A binder at this site on bacterial purine nucleoside phosphorylase faced a problem of mixed chemistry. Acidic and basic side chains lay close together, among loops that exposed both polar backbone groups and nonpolar surfaces. Covering such a site displaces water, and polar groups that lose their water need new partners.

The target sequence was: MTSLIFPNWPQPTTVKTCSSTRLGGISLPPYDSLNLGKHVGDNPDVVDQNRQILAEVAELPQQPVWLEQVHGTRVVRLNGQPVENNKADAVYTNIPGQVCAVMTADCLPVLFCSSDGDEIAAAHAGWRGLCAGVLENTIRQFKAKPDQIQAWLGPAISAKEFEVGSEVMDAFVAQNSDLSKAFVHFGEKYLADIYLLAKLKLQSIGVKAIFGGTECTVNNKEKFFSYRRDGITGRMATLIWLI

The starting binder, a 126-residue nanobody, was: QVQLVESGGGLVQAGDSLRLSCAASGRTYSIATTAWFRQAPGKEREFVAAINRRGDITYYADSVRGRFTISKDNAKNTVNLRMNSLKSEDTAIYYCAAEGEDDEDGGFRPEFMAYWGQGTQVTVSS

In silico complex, binder last:
């Protein structure tokens, strides 16, 4: 019924993770069925029920602070107090029971944990936020050094489907010409490899342990919502918390 | 550099039909999901209807479902809103808006729209 993805990475025993699919909720088409996003036109009461289903199936200690993602680089730190401003694209905590979550339907969700298993984060990396430094800002929140942090790249649009204009390639190449290797000509456009872009940017700041990046949200309609494929669709979530 | 221009607004009586058109020009390949919003006097801008790039998926606000039909003519780069059984509460400025193709995360909120038209007035008299 509800189907969750569990990262295949060396996960500390204090860390819990999952990524949701479109399966096992109660939303109707075009949001069928486990839509977690309230900003996409679905019935908000249905989304609340889906969020409760997720919490039960994933055994969440509590609901996450759901972010208002704006394709920026701001990171919210969860310290156990109410969050005054949830307009952000990443979330960090070192407190057990606080759930870090990001929502996607093609954008890259990235989970981070320290090797000691005492610091965690989740980041939403669309190409704008990725280019502008959302992953770097998220790593900056850690006390652990980058070589003591591991990353898991969750389900996103793959290079086979991610058509972009030259302005996207130009933005990345202006920062580092080596990033051109993540782009392939495709007629008058390019195919962008957001997994490779994220890997290269994380490696450049010293994160060595990088896992995942094997799914395509566009190519697997039965499992994933995809904005590029459908335009009007739901959102999955990718979650991490400490116990 | 995408321009959206609405047309077809006007004054009609309750129960009448009206057809709005949204013509796109410029880099039209940059347009992904196209939506109609409306704003009545003293109210916030609200979602009305949306259609995806291919034209095969549509969505409607509850207040208009069954009365309004959104459609797309890709050859003419136009998106149309046929409004049937109009009511006085449908009186508003109607805006065409669109999300850009490069964005991976969208939604039916005004802040997610990359392009906006100037709006066209629809007035429904009782």
């Amino acid at each position: 019924m509800t189907s969750l993805i569990f990262p295949n990475w060396p996960q500390p025993t204090t860390v819990k993770t999952c990524s949701s699919t479109r399966l096992g909720g109660i939303s109707l088409p075009p949001y069928d069925s486990l839509n977690l996003g309230k900003h996409v036109g679905d019935n908000p009461d249905v989304v609340d029920q889906n969020r409760q289903i997720l919490a039960e199936v994933a055994e969440l200690p509590q609901q996450p602070v759901w972010l208002e993602q704006v394709h920026g680089t701001r990171v919210v730190r969860l310290n156990g107090q109410p969050v005054e401003n949830n307009k952000a694209d990443a979330v960090y905590t070192n407190i057990p029971g606080q759930v870090c979550a990001v929502m996607t339907a093609d954008c890259l969700p990235v989970l981070f944990c320290s090797s000691d298993g005492d610091e965690i984060a989740a980041a939403h990396a669309g190409w704008r936020g990725l280019c502008a430094g959302v992953l770097e800002n998220t790593i900056r929140q850690f006390k652990a050094k980058p070589d003591q942090i591991q990353a898991w790249l969750g389900p996103a649009i793959s290079a086979k489907e991610f058509e972009v204009g030259s302005e996207v390639m130009d933005a990345f190449v202006a920062q580092n010409s080596d990033l051109s290797k993540a782009f392939v000509h495709f007629g008058e456009k390019y195919l962008a490899d957001i997994y490779l872009l994220a890997k290269l940017k994380l490696q450049s700041i010293g994160v060595k342990a990088i896992f995942g990046g094997t799914e395509c949200t566009v190519n697997n309609k039965e499992k994933f919502f995809s904005y590029r494929r459908d335009g009007i669709t739901g959102r999955m979530a990718t979650l991490i918390w400490l116990i | 550099q995408v321009q959206l221009v609405e047309s077809g607004g006007g004054l009609v009586q309750a129960g009448d039909s009206l057809r709005l058109s949204c013509a796109a020009s410029g880099r039209t390949y940059s347009i992904a999901t196209t939506a109609w919003f409306r704003q009545a006097p003293g109210k916030e801008r609200e979602f009305v209807a949306a259609i995806n790039r291919r034209g095969d998926i549509t969505y409607y606000a509850d207040s208009v479902r069954g009365r309004f039909t959104i459609s797309k003519d890709n050859a003419k780069n136009t998106v149309n809103l046929r409004m049937n059984s109009l009511k006085s509460e449908d009186t508003a400025i109607y805006y065409c808006a669109a999300e850009g193709e490069d964005d991976e995360d969208g939604g039916f909120r005004p802040e997610f729209m990359a392009y906006w038209g100037q709006g066209t007035q629809v007035t429904v008299s009782s």

All structures and effects on binding were computed, not measured. Residues are numbered sequentially along each chain, not by an antibody scheme. Each step made one or more swaps in the best binder so far, called the reference.

The first step combined T33F in the binder's CDR1 loop with E99L and E101P in CDR3. T33 had hydrogen-bonded to the backbone of target G231, and E99 to target Y227, while E101 had paired with target K189 and bonded through its backbone to target R228. The set was predicted to weaken binding greatly and was dropped. No reliable pose emerged, so crowding, lost polar bonds and proline's restricted backbone all remained possible causes.

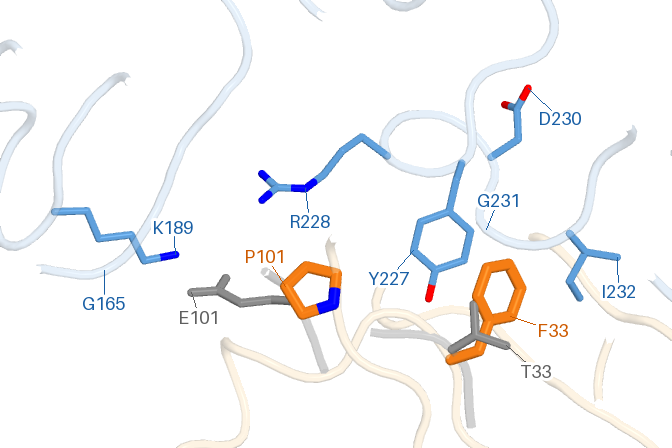
T33F and E101P overlaid on the reference pose near target K189, R228 and G231, with old side chains gray, new ones orange and target residues blue. These views use one predicted model apiece and draw its polar contacts as dashes; some don't hold up in repeat predictions, and the text doesn't count them.

R54Y, in CDR2, replaced an arginine that had hydrogen-bonded to the backbone of target R229. The variant underperformed in silico and was set aside. It could not be placed with confidence, though a rigid tyrosine may have been unable to reproduce the flexible arginine's bond.

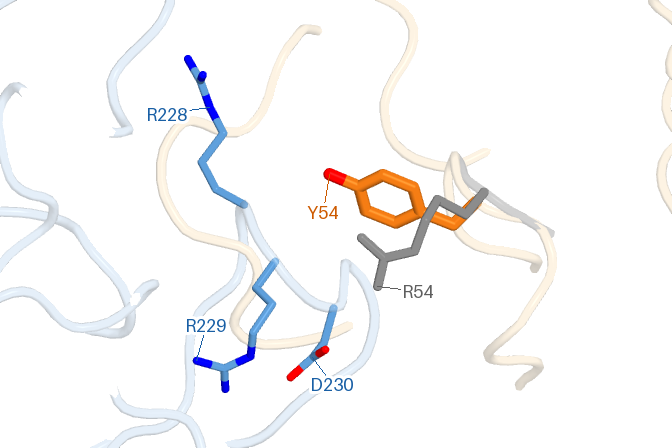
R54Y overlaid on the reference pose beside target R228, R229 and D230.

D102N altered a CDR3 aspartate that had bonded through its backbone to target W127, touched target V168 and lain near the like charge of target E167. The swap was predicted to strengthen binding and entered the reference. Asparagine kept the W127 and V168 contacts and added hydrogen bonds to target E167 and the backbone of target G165. An amide of nearly the same size had probably turned repulsion into attraction.

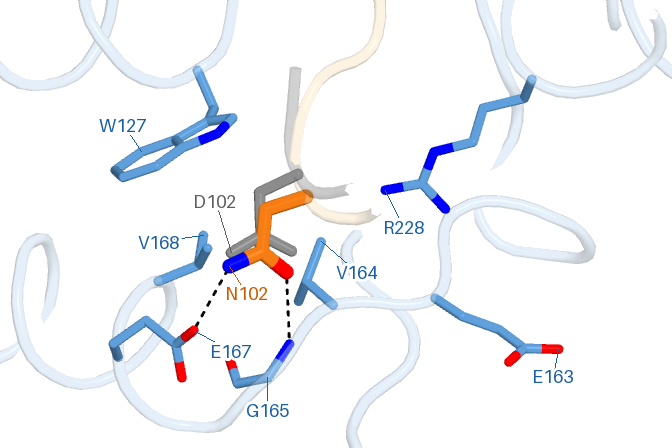
D102N among target W127, G165, E167 and V168.

G107R put a long side chain on a CDR3 glycine that had only grazed target H39. It was predicted to be harmless but no improvement, and was not kept. Arginine lay against H39 and bonded to the backbone of target Q69. Losses elsewhere, including the bond from binder T33 to target G231, may have offset these gains.

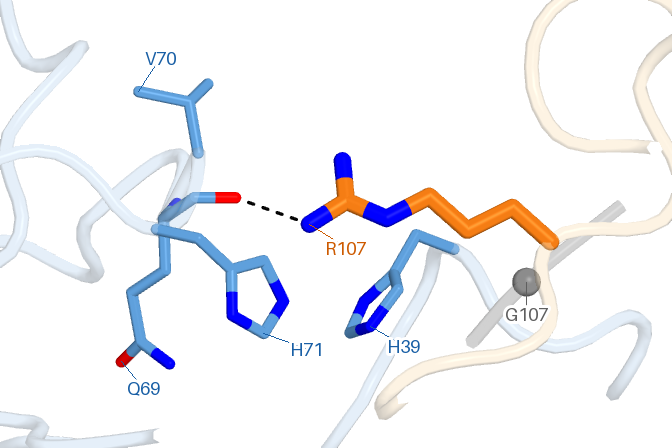
G107R beside target H39, Q69 and H71.

A32I enlarged a CDR1 alanine that had scarcely reached target Y227. This variant outperformed the reference in silico and replaced it. Isoleucine rested against the tyrosine, suggesting that the larger hydrocarbon buried surface that a methyl group could not cover.

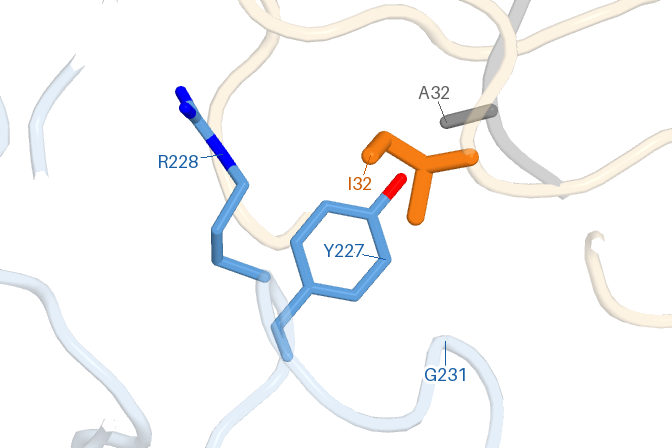
A32I beside target Y227, R228 and G231.

T33L and E101D came next. T33 had bonded to the backbone of target G231, and E101 had engaged target K189 and R228 near the acidic target E163. The pair was expected to enhance affinity and was carried forward. Leucine gave up the hydrogen bond for contact with target I232, while aspartate kept the glutamate's partners. Better nonpolar packing was a plausible reason, but neither swap was tested alone.

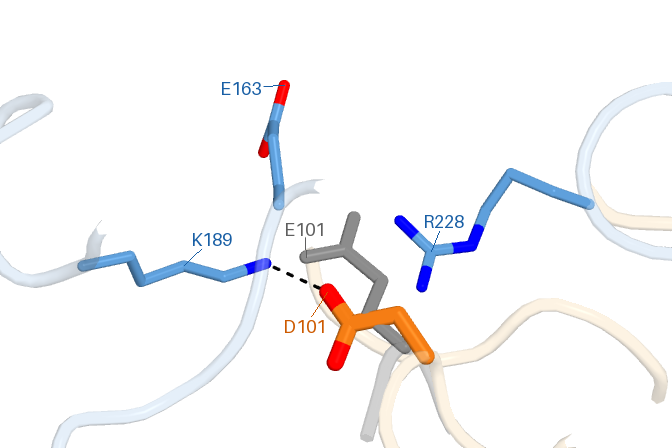
E101D among target E163, K189 and R228.

L33Y exchanged the leucine lying against target I232 for an aromatic residue. It was expected to reduce affinity sharply, so leucine stayed. The variant had no dependable pose, but the result suggested that a ring fitted poorly here, as may also have been true of T33F.

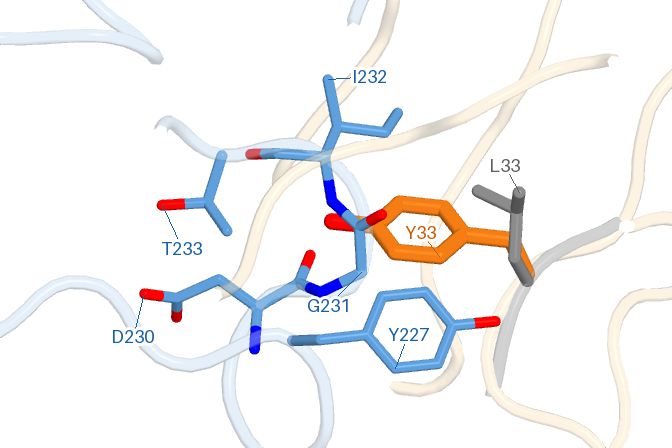
L33Y overlaid on the reference pose near target Y227, G231 and I232.

The next step made E99N, D105E and F108L, all in CDR3. E99 had bonded to target Y227, D105 had formed a salt bridge with target R235, and F108 had covered target V40, G41 and I232. Together they were predicted to strengthen binding greatly, and the variant became the reference. N99 kept the Y227 bond, and L108 touched target V40 and bonded backbone to backbone with target H39. E105 hydrogen-bonded to the backbone of target A105, D106 and C107. Consecutive backbone amides can cradle a carboxylate, and glutamate's extra length probably let it reach them, although the gain could not be assigned to any one swap.

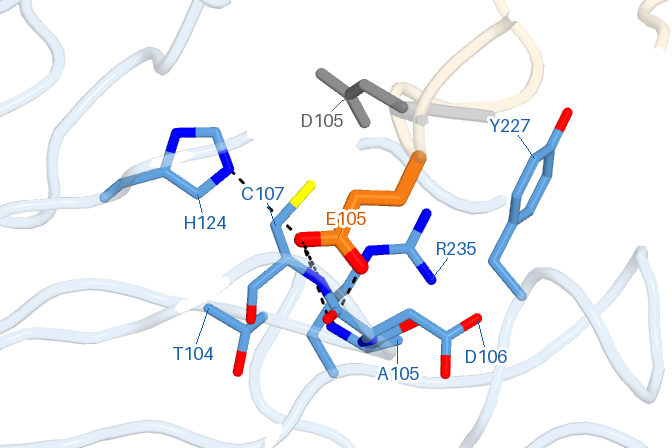
D105E beside target A105, D106, C107 and R235.

D101L and E105D changed the aspartate paired with target K189 and R228 and the glutamate held by that backbone cradle. Predicted binding was about unchanged, and the reference stood. L101 lost the salt bridges but retained its packing and backbone bond with R228, while D105 returned to target R235. Unless the swaps offset each other, neither the charge at binder position 101 nor the cradle bonds appeared essential.

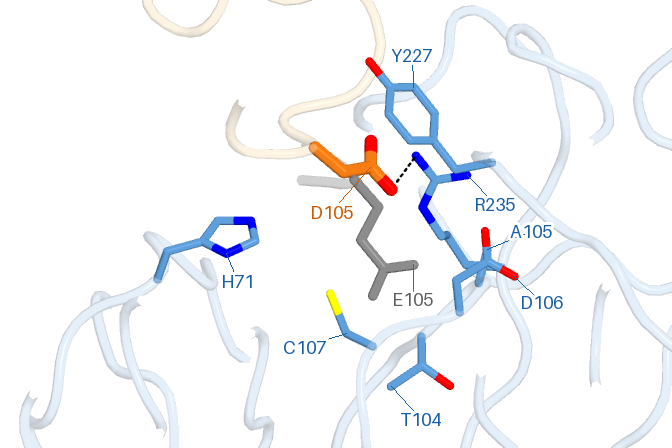
E105D near target H71, C107, Y227 and R235.

L108Y replaced the leucine that had touched target V40 and shared a backbone bond with target H39. The variant performed about as well as the reference in silico and was not adopted. Tyrosine still lay on V40 and bonded to its backbone, so this position seemed to accept either an aliphatic or an aromatic side chain.

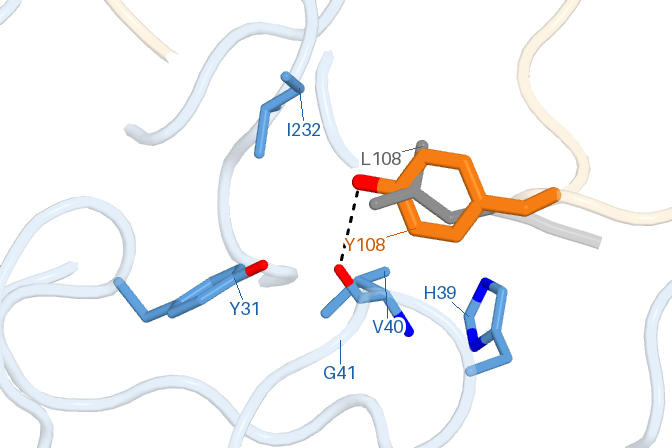
L108Y beside target H39, V40 and G41.

N99A, D101L and E105I made three CDR3 positions nonpolar. N99 had bonded to target Y227, D101 to target K189 and R228, and E105 to the target's backbone cradle. The combination was predicted to be harmful and was discarded. Alanine hardly reached Y227, leucine stayed on R228, and isoleucine lay against target Q69, V70, H71 and H124. Because D101L had been tolerated in another pairing, the lost polar bonds at 99 or 105 were the likelier cause.

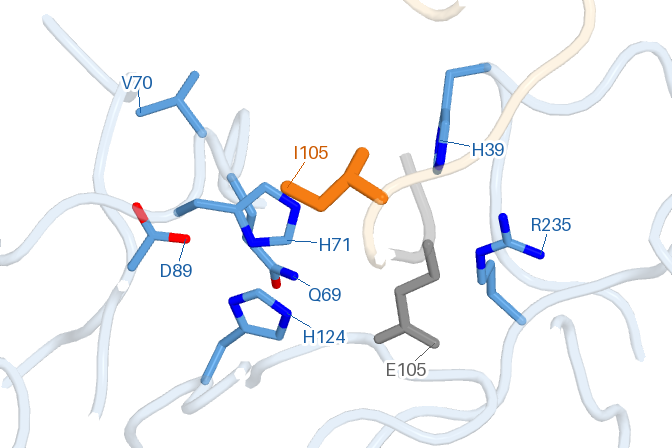
E105I among target Q69, V70, H71 and H124.

L33W was paired with R109A in CDR3. In the reference, L33 touched target Y227, G231 and I232, and R109 leaned on target H39. The pair was expected to hurt badly and was not retained. Tryptophan contacted target D230 and G231 but not Y227 or I232, and alanine made no lasting contact. Binder I32 also lost target Y227, and binder N52 its bond to D230. The ring may have displaced its neighbors, consistent with the other aromatics at 33, though R109A could have contributed.

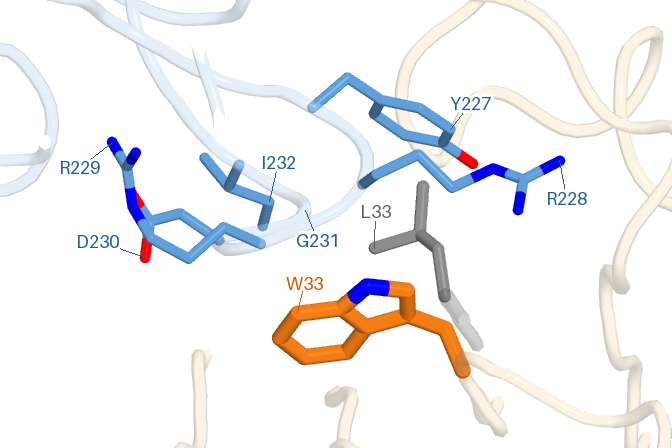
L33W near target Y227, D230, G231 and I232.

I57F, in CDR2, came with D101N. I57 had fitted against target P30, D230 and I232, while D101 had formed salt bridges with target K189 and R228. The variant underperformed by a wide margin in silico, leaving the reference in place. Phenylalanine retained only P30, asparagine lost the salt bridges, and binder R54 lost its bond to target R229. Since an uncharged residue at 101 had been tolerated before, a poor fit of the ring seemed more likely, but this was not isolated.

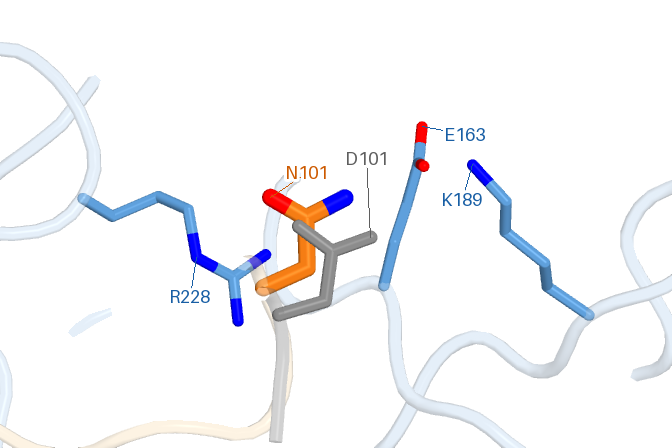
D101N among target E163, K189 and R228.

E105Y changed only the glutamate bonded to the backbone of target A105, D106 and C107. It was predicted to weaken binding, and glutamate was kept. Tyrosine lay against target H39, Q69 and H71, and binder N99 lost its bond to target Y227. Aromatic packing apparently could not replace a carboxylate, which had found polar partners as either glutamate or aspartate.

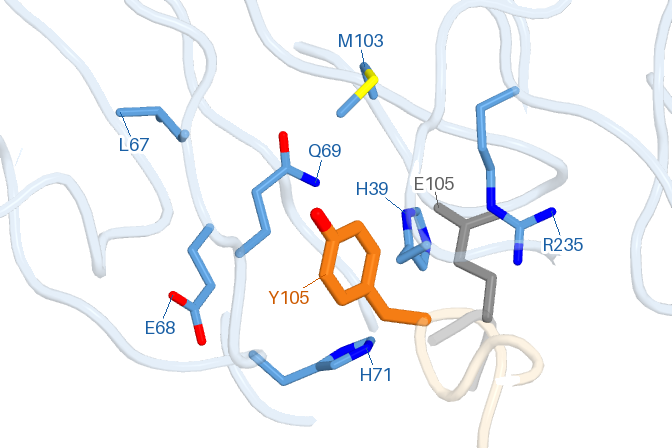
E105Y near target H39, Q69 and H71.

R109F replaced the arginine resting on target H39. The swap was expected neither to help nor to hurt, and was left out. Phenylalanine rested on the same histidine, which suggested that this contact did not depend on a positive charge.

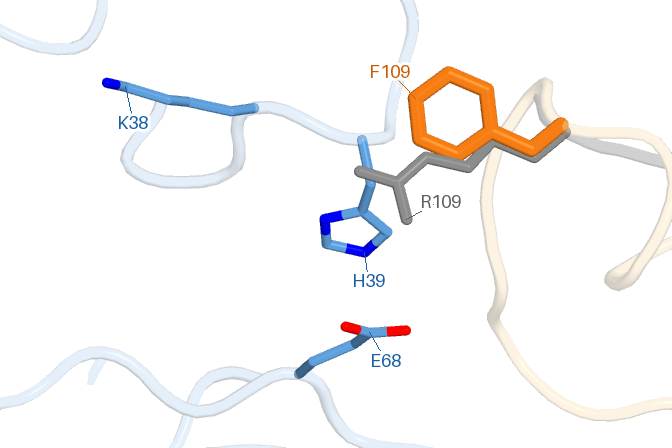
R109F beside target K38, H39 and E68.

D103E and E104Q altered adjacent CDR3 acids. Both had paired with target R128, and E104 had also bonded to the backbone of target W127 and R128. Expected affinity barely moved, and the reference was retained. E103 preserved its salt bridge, while Q104 kept the W127 bond and touched target C107 and F162. The new contacts may have compensated for the lost charge.

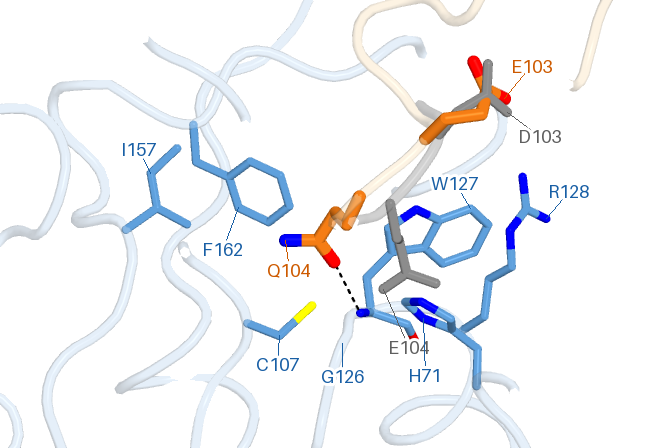
D103E and E104Q among target C107, W127, R128 and F162.

The best design overall was the reference established at the eighth step, carrying A32I, T33L, E99N, E101D, D102N, D105E and F108L. It far outperformed the starting nanobody in silico, and its interface was modelled with confidence.

Its sequence was: QVQLVESGGGLVQAGDSLRLSCAASGRTYSIILTAWFRQAPGKEREFVAAINRRGDITYYADSVRGRFTISKDNAKNTVNLRMNSLKSEDTAIYYCAANGDNDEEGGLRPEFMAYWGQGTQVTVSS

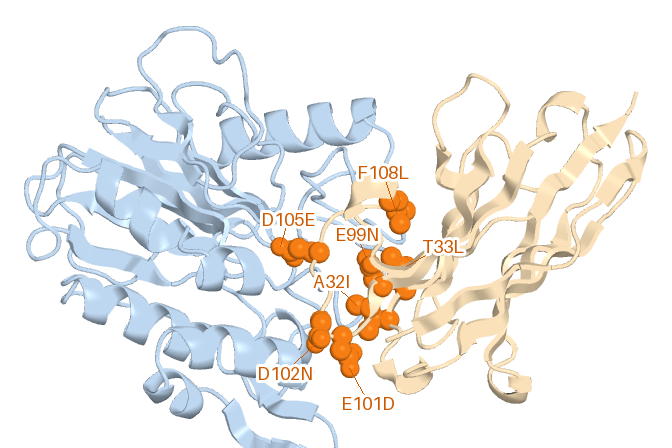
The whole final complex, with the target pale blue, the binder pale orange and side chains that differ from the start as orange spheres.

The predictions favored aliphatic packing around target Y227 and I232, supplied by isoleucine at binder position 32, leucine at 33 and the original isoleucine at 57. Binder N52, R54 and Y59 added hydrogen bonds to the target backbone. In CDR3 they favored polar partners: an amide at 102 beside target E167, and an acid at 105 facing the backbone cradle or target R235. The best design also had a hydrogen-bonding residue at 99 and acids at 103 and 104 near target R128, although their separate contributions were unresolved. Positions 107, 108 and 109 tolerated larger or aromatic residues without gain.

The predictions argued against aromatic rings at 33, tyrosine at 54 or 105 and an acid at 102. Less certainly, they disfavored phenylalanine at 57 and an aliphatic residue at 105, both seen only alongside other swaps. Added bulk was predicted to help where a modest branched side chain met a nearby nonpolar surface, and no added ring improved on its reference.